The binding site on HypC, an archaeal hydrogenase assembly protein, poses a mixed chemical problem. Its strands and loops place acidic and basic side chains beside small nonpolar patches, so a binder has to cover hydrophobic surface without stranding nearby charges. All structures and binding outcomes described here are computed, and none comes from an experiment.

Target sequence: MCLAVPGRIARIDKDLATVDYGREQRVARILEGDFRPGDYCVVQGGIVALKVRKDEAEESLRLYQQAIGE

Starting antibody Fv: VH: EVKLVESGGGLVKPGGSLKLSCAASGFTFSNYLMSWVRQSPEKRLEWVAEVVPNGSKKYYPDTVTGRFTISRDNAKNILYLEMSSLRSEDTAMYYCTRGGDDDFEALLFAYWGQGTLVTVSA VL: DILLTQSPASLSASVGETVTITCRASENIYKLLAWYQQKQGKSPQLLVYNANRLAEGVPSRFSGSGSDTQFSLKINTLQPEDFGTYYCQHLDGPEGTFGGGTKLEIK

Predicted starting complex, target first:
Amino acid sequence: MCLAVPGRIARIDKDLATVDYGREQRVARILEGDFRPGDYCVVQGGIVALKVRKDEAEESLRLYQQAIGE
Amino acid sequence: EVKLVESGGGLVKPGGSLKLSCAASGFTFSNYLMSWVRQSPEKRLEWVAEVVPNGSKKYYPDTVTGRFTISRDNAKNILYLEMSSLRSEDTAMYYCTRGGDDDFEALLFAYWGQGTLVTVSA
Amino acid sequence: DILLTQSPASLSASVGETVTITCRASENIYKLLAWYQQKQGKSPQLLVYNANRLAEGVPSRFSGSGSDTQFSLKINTLQPEDFGTYYCQHLDGPEGTFGGGTKLEIK
């Protein structure tokens, strides 16, 4: 199992979220839940899976970016 | 080996209806976003339908909204496209597509079937 | 509403040459651009996603680049199996839009 990396929702167009990881982005569908731009989330299989606290998300993103040389 | 086999295409008159099927094998069907993409005689590609893994949400472009319905049977590993009020501009090769394994390609068209031809003509 | 403009519409090249195809978006789409290859008589296949990531099994002679509105697909050292039509696609919005295609012919 790969580690789940949280990303920041940059925008939402209806049910479609653009999730930002720094140098790269994902597009994912929101099936349920109340998500807004600025929220942090985990994407799994093209679906926005869960909301993550900002401080935990930022730490996870920092570690991810260090692993890929950012 | 991922395998997608479309069927159900044919000749139909304007205003008519048709139901396409896509038999899927070689992967856990219920884990993936599935889509239909069509290619016109002029070779233009257009996405026309998408359904999320559990079947609960479906998406369409304005060009087919209200006329096409995507659905999936996760027990039988079959994807469907019901088409109604068909027009001549719906004439195309219709491809069944599966999303990718990577979260960055999950909504992309990573695997394609061979296609089934739909011709709408008087 | 985002338009993708591919250039050129067609291109002739010889085996062993290096070619570059471009795709321009009418709006900023970040790196949300994919490339597909369609060989004559076959279905399209995903080559590149997120602007510069190769899909599984794609030879390293293919590379994607660009961001925002300007994107390129480069094919180094063309092989006979590389001839066909190449399409770009964006995912910024619910309706993912394809470019008009670039036909790569042997000459």

Binder residues carry the prefix H: or L: for the heavy or light chain, with sequential numbering along each chain. Unprefixed residues belong to the target. At the start, H:Glu50, H:Lys57, H:Asp103, L:Arg53 and L:Asp92 form salt bridges with Arg29, Asp15, Arg26, Glu24 and Arg11, respectively, and several leucines meet Val27. Each variant is built on and compared with the working design, the best sequence up to that point.

L:Y30H+L:L91I gives a predicted improvement and becomes the working design. In CDR-L1, histidine keeps the tyrosine's packing against Gln25 but gives up its hydrogen bond and packing with Arg11. In CDR-L3, isoleucine covers Val27 as leucine did. Elsewhere, L:Glu95 gains a salt bridge with Lys14, while L:Lys31 loses a backbone hydrogen bond to Gln25. The new charge pair may offset the losses, but neither mutation can be credited separately.

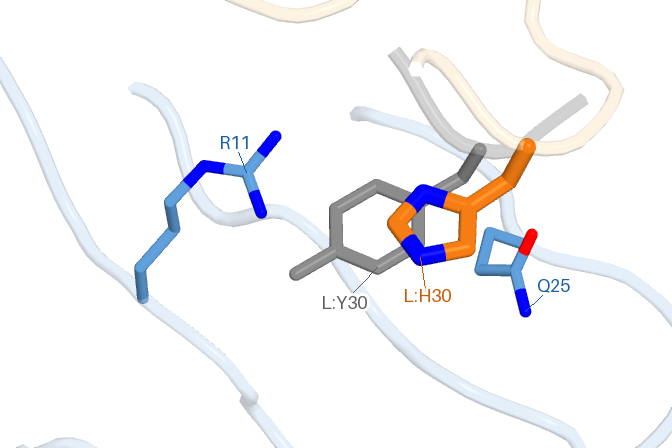
L:Y30H beside Arg11 and Gln25, with the old side chain in gray, the new one in orange and target residues in blue. Here and below, any dashes link polar atoms that lie close in one sampled model; a bond that most other predictions lack is treated as absent in the text.

For L:L32I+L:I91L, predicted affinity is far lower. No reliable bound arrangement emerges. L:Leu32 in CDR-L1 lies across Gln25, Arg26 and Val27, and isoleucine branches closer to the backbone, which may spoil that fit. Since the second mutation only restores the starting residue, L:L32I is the likelier cause.

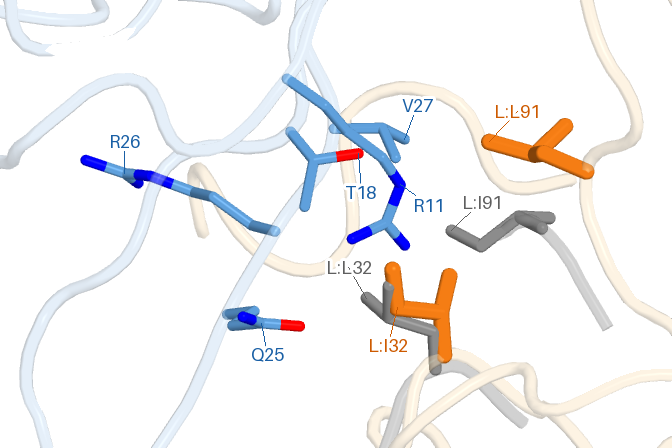
L:L32I+L:I91L with Gln25, Arg26 and Val27.

Here H:L33I+H:S56Y keeps predicted binding about steady. Isoleucine in CDR-H1 rests against Gly46, as leucine does. In CDR-H2, the serine only grazes Leu31, and the tyrosine finds no lasting partner.

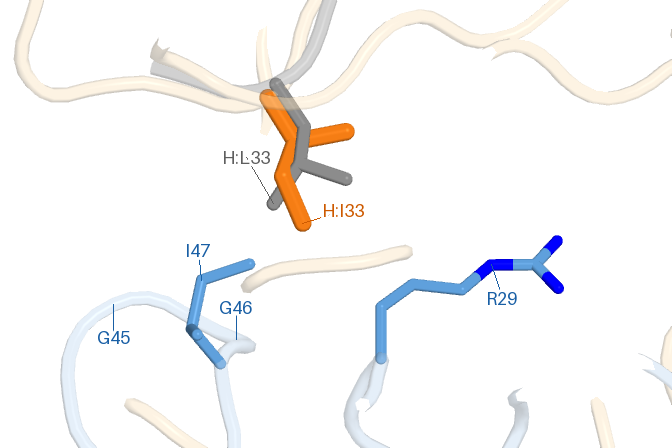
H:L33I near Arg29, Gly46 and Ile47.

With H:S56Y alone, predicted affinity is again maintained. The ring makes no consistent contact, suggesting that this position lies at the rim of the interface. H:Leu33 picks up Ile47 and H:Asp103 loses Gln44, with little net effect. By comparison, H:L33I in the preceding variant also appears neutral.

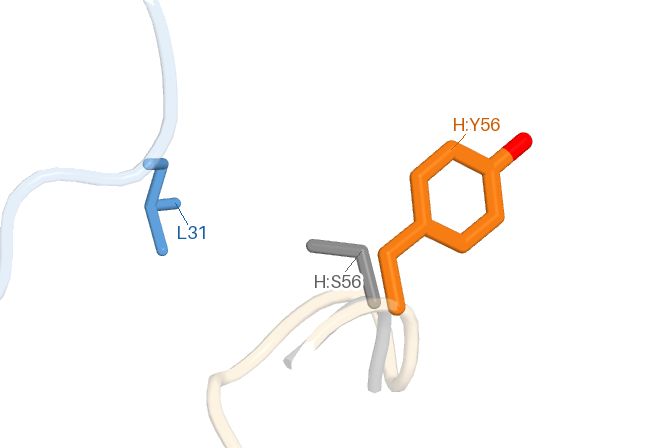
H:S56Y near Leu31.

L:L32Y amounts to a large predicted setback. The leucine's packing along Gln25, Arg26 and Val27 gives way to a complex that cannot be modelled with confidence. This single mutation shows that the position is sensitive, probably because a rigid phenol ring does not fit the space that leucine occupies.

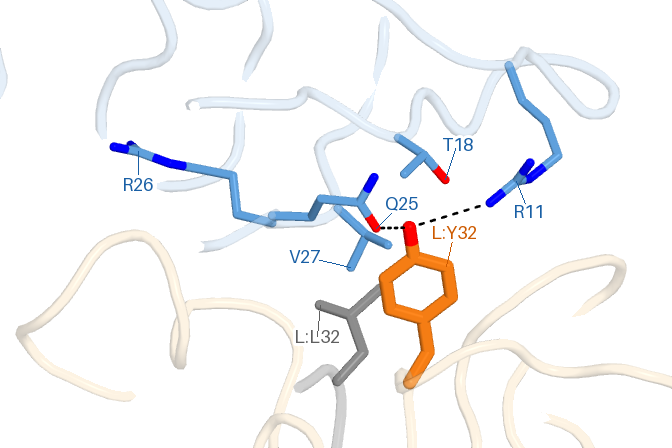
L:L32Y with Gln25, Arg26 and Val27.

Variant H:F104Y+H:L107F has much lower predicted affinity. In CDR-H3, H:Phe104 lies along Glu24, Gln25 and Arg26, and H:Leu107 meets Val27 and Gly46. Both replacements add bulk, and the variant has no dependable binding geometry. Crowding is plausible, though it could arise at either position.

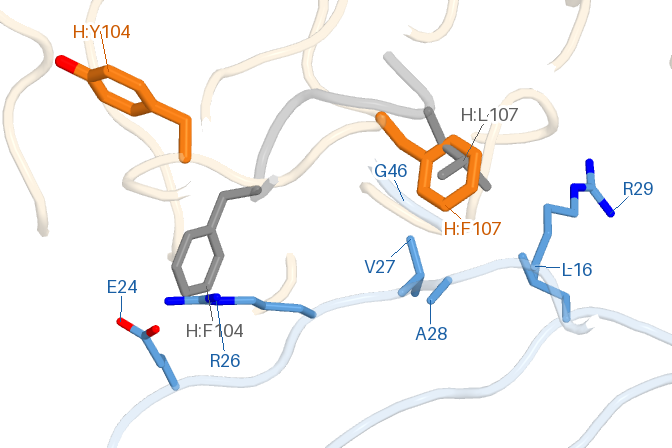
H:F104Y+H:L107F with Glu24, Arg26, Val27 and Gly46.

H:E50K+H:S56V sharply lowers predicted binding. The placement of the antibody becomes uncertain. H:Glu50 in CDR-H2 pairs with Arg29, so lysine would replace an attraction with a repulsion. That is the more probable cause, given that H:Ser56 already tolerates tyrosine, although valine is not tested alone.

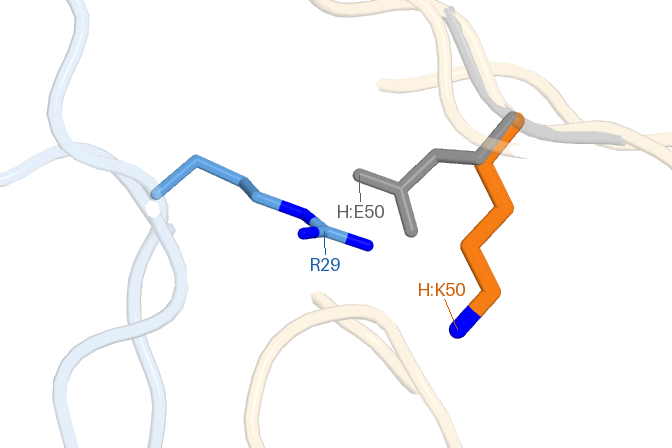
H:E50K beside Arg29, with the variant laid onto the earlier design's pose.

With H:K57F, predicted affinity worsens. Phenylalanine preserves this CDR-H2 position's packing on Leu31 but cannot form its salt bridge with Asp15. The hydrogen bond from H:Tyr59 to Asp15, the contact of H:Leu107 with Gly46 and the pairing of L:Glu95 with Lys14 also disappear. Lysine appears to suit this spot because it offers both a nonpolar stem and a charged tip.

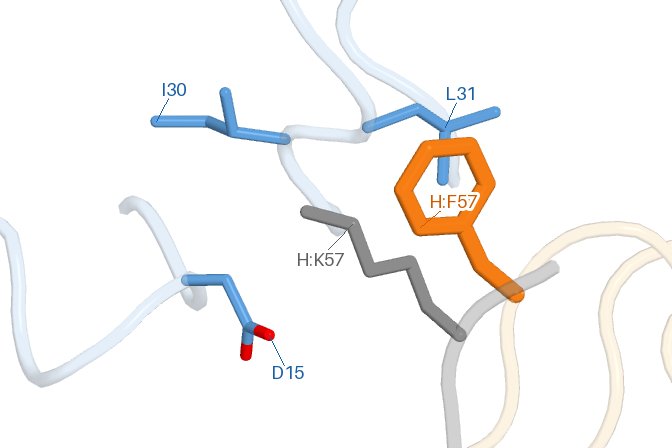
H:K57F with Asp15, Ile30 and Leu31.

The predicted result of H:A106P+L:D92G is a setback. The CDR-H3 alanine only brushes Gly45 and Gly46, whereas proline packs against Leu16, Val27, Ala28 and Arg29. Glycine in CDR-L3 forfeits the salt bridge with Arg11. The interface rearranges: L:Arg53 approaches the like-charged Arg26, H:Tyr59 loses its hydrogen bond to Asp15, and H:Leu33 and H:Phe104 leave Gly46 and Glu24. These costs seem to outweigh the added packing.

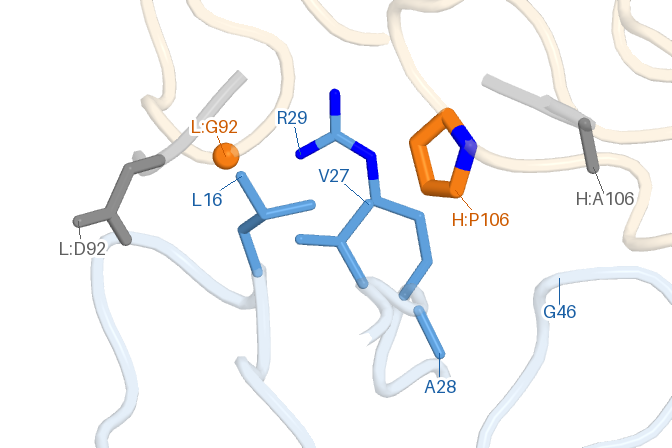
H:A106P+L:D92G with Leu16, Val27, Ala28 and Arg29, with the old binder laid onto the new pose.

For H:D103E+L:L32Q, predicted affinity is far lower. No convincing complex remains. H:Asp103 in CDR-H3 forms a salt bridge with Arg26, packs against Gln44 and hydrogen-bonds to the Gly45 backbone. Glutamate keeps the charge but may overreach these partners, while glutamine puts a polar amide where L:Leu32 covers Val27. Either could account for the loss.

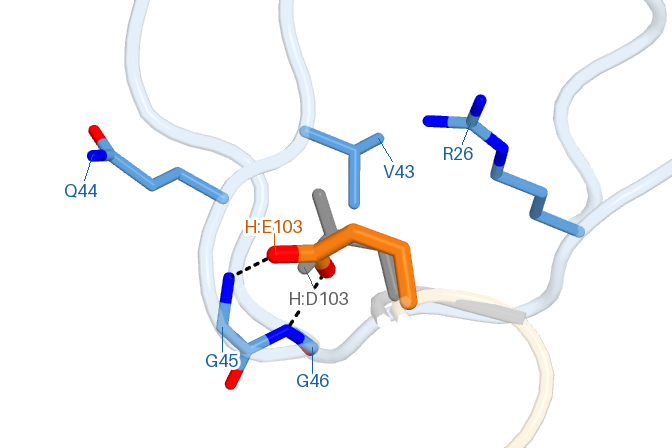
H:D103E with Arg26, Gln44 and Gly45.

Here H:A106L+L:L32I greatly weakens predicted binding. Again the binding mode is unresolved. Leucine adds bulk where the alanine lies near Gly45 and Gly46, and isoleucine reshapes the side chain facing Val27. Both variants containing L:L32I lose a reliable fit, which points toward that mutation without clearing H:A106L.

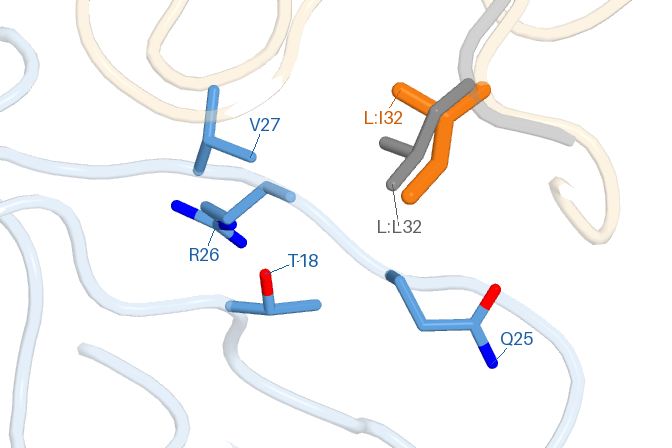
L:L32I with Gln25, Arg26 and Val27, with the variant laid onto the earlier design's pose.

With L:D92A+L:G93T, predicted affinity improves, and the pair enters the working design. Alanine gives up the salt bridge with Arg11 and only skims Arg11, Leu16 and Thr18. Threonine, like the glycine before it, has marginal contact with Leu16. The one gain is that neighboring L:Pro94 now packs against Leu16. Replacing a flexible glycine may settle CDR-L3, but the contacts explain little. The Arg11 bridge is evidently dispensable here, so its loss may not be what hurt H:A106P+L:D92G.

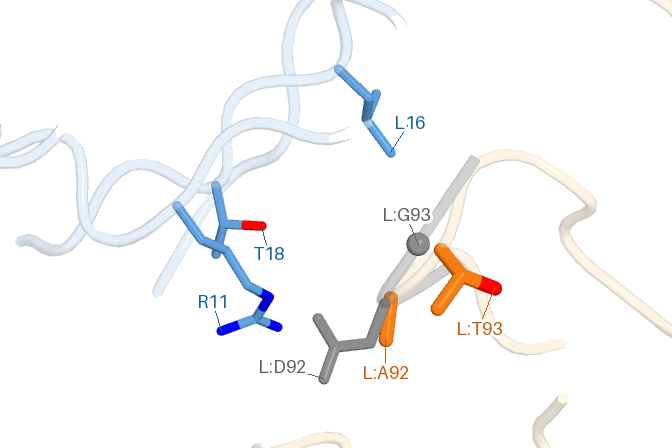
L:D92A+L:G93T with Arg11, Leu16 and Thr18.

H:L33F yields a predicted improvement and is carried forward. Leucine reaches only Gly46, while phenylalanine spans Arg29, Gly46 and Ile47. The broader ring probably covers surface that neither leucine nor isoleucine fills. The gain survives some losses: H:Val52 leaves Arg29, H:Phe104 leaves Gln25, and H:Lys57 drops a hydrogen bond to the Leu31 backbone.

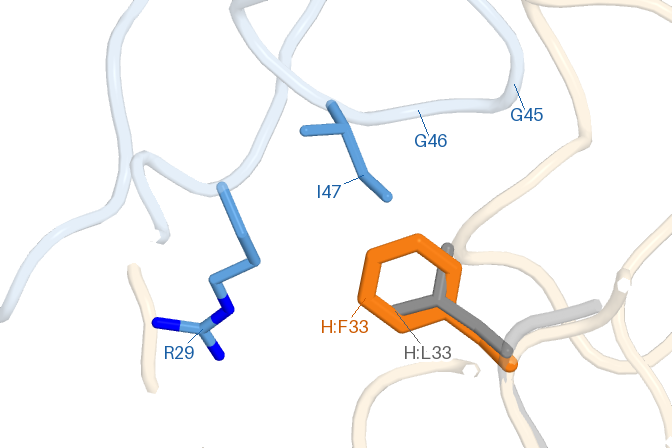
H:L33F with Arg29, Gly46 and Ile47.

Variant H:Y59F+H:L107A has much lower predicted affinity. In CDR-H2, phenylalanine still packs against Asp15 and Arg29 but lacks the hydroxyl that bonds to Asp15. Alanine is too short to keep the leucine's hold on Val27 and Ala28. A hydrogen bond and a hydrophobic contact thus vanish together, and their shares of the loss cannot be separated.

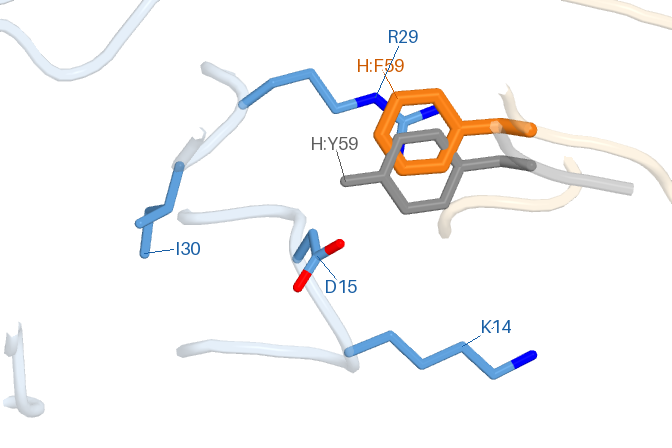
H:Y59F with Asp15 and Arg29.

H:P53L+H:D103V strongly reduces predicted binding. Leucine in CDR-H2 retains the proline's contact with Ile47. Valine still touches Arg26 but loses the salt bridge, the hydrogen bond to Gly45 and the packing with Gln44. Removal of this polar network is the likelier explanation, although replacing proline may also alter its loop.

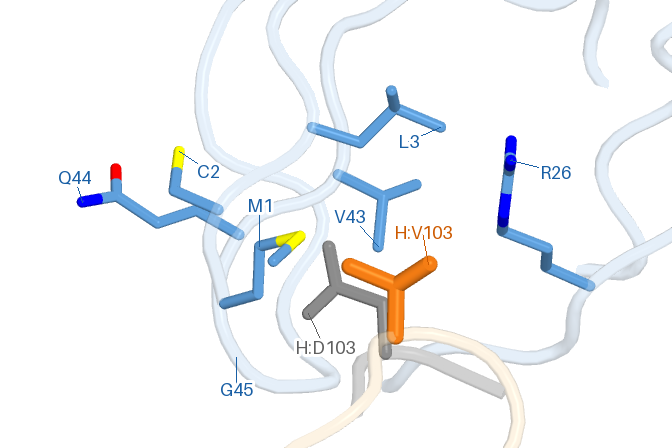
H:D103V with Arg26, Gln44 and Gly45.

With H:Y59E+H:D103N, predicted affinity worsens markedly. The variant has no trustworthy bound position. Glutamate would remove the aromatic ring and put a negative charge near Asp15, while asparagine keeps the aspartate's size but not the charge that pairs with Arg26. Both are plausible liabilities.

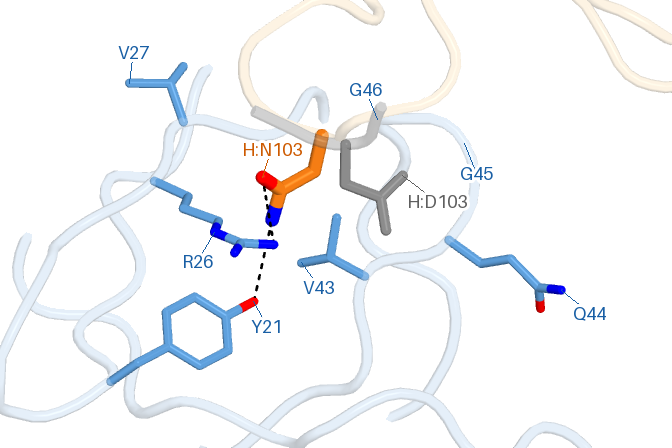
H:D103N with Arg26, Gln44 and Gly45.

The outcome for H:Y59D+L:H30F is a predicted setback. Aspartate forms salt bridges with Lys14 and Arg29, at the cost of the tyrosine's packing and its hydrogen bond to Asp15. Phenylalanine keeps the Gln25 contact and adds Thr18. The new contacts look favorable and do not explain the decline, though exposed salt bridges may be a poor exchange for a well-seated tyrosine.

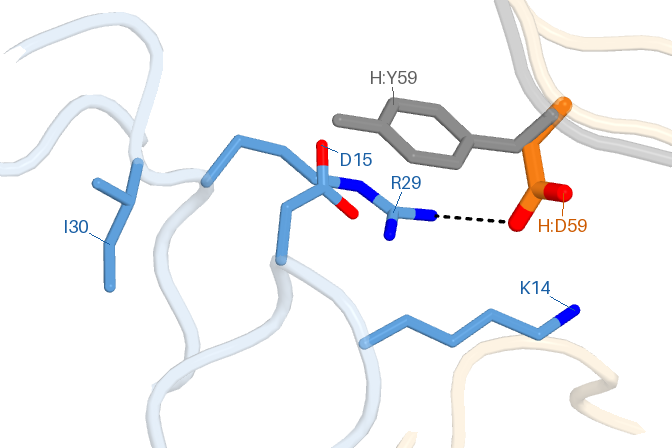
H:Y59D with Lys14, Asp15 and Arg29.

For H:D103Y+L:K31E, predicted affinity is far lower. Tyrosine packs against Leu3, Tyr21, Arg26 and Val43 and hydrogen-bonds to Tyr21, but abandons the Arg26 salt bridge and the bond to Gly45. In CDR-L1, a lysine that scarcely reaches Arg23 becomes a glutamate that bonds to the Gln25 backbone and lies against the like-charged Glu24. The lost aspartate, the neighboring acids or both may outweigh the wider contact.

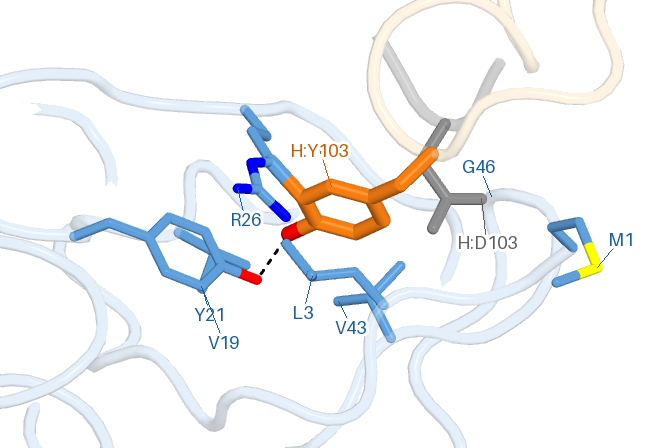
H:D103Y with Leu3, Tyr21, Arg26 and Val43.

The best design overall combines L:Y30H+L:L91I, L:D92A+L:G93T and H:L33F. Its predicted binding is far better than that of the starting antibody, and its modelled interface is moderately confident.

Final sequence: VH: EVKLVESGGGLVKPGGSLKLSCAASGFTFSNYFMSWVRQSPEKRLEWVAEVVPNGSKKYYPDTVTGRFTISRDNAKNILYLEMSSLRSEDTAMYYCTRGGDDDFEALLFAYWGQGTLVTVSA VL: DILLTQSPASLSASVGETVTITCRASENIHKLLAWYQQKQGKSPQLLVYNANRLAEGVPSRFSGSGSDTQFSLKINTLQPEDFGTYYCQHIATPEGTFGGGTKLEIK

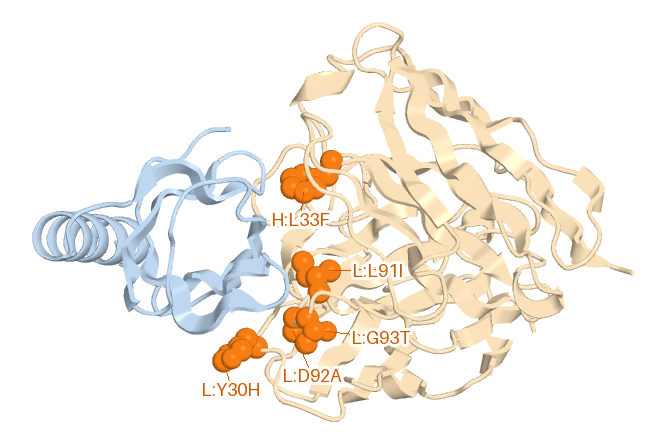
The final complex, with the target in pale blue, the binder in pale orange and side chains that differ from the start as orange spheres.

The predictions favor a binder that combines fitted nonpolar packing with matched charges. The packing comes from H:Phe33 across Arg29, Gly46 and Ile47, from L:Leu32, L:Ile91 and H:Leu107 around Val27, from H:Phe104 along Glu24 and Arg26, and from L:Pro94 on Leu16. The charges are a short acid, H:Asp103, for Arg26 and the Gly45 backbone, H:Glu50 for Arg29, and H:Lys57 for Asp15, supported by the hydroxyl of H:Tyr59. L:Arg53 and L:Glu95 add pairs with Glu24 and Lys14, though neither is varied. A salt bridge to Arg11 appears optional, and a larger side chain at H:Ser56 brings no predicted benefit.

The clearest changes to avoid are tyrosine in place of L:Leu32 and phenylalanine in place of H:Lys57, each unfavorable on its own. Every variant that replaces H:Asp103, H:Tyr59, H:Leu107, H:Ala106 or H:Glu50 is also predicted to bind less well, although each carries a second mutation. On this surface, the predictions favor extending nonpolar coverage while preserving the polar network around Asp15, Arg26 and Arg29.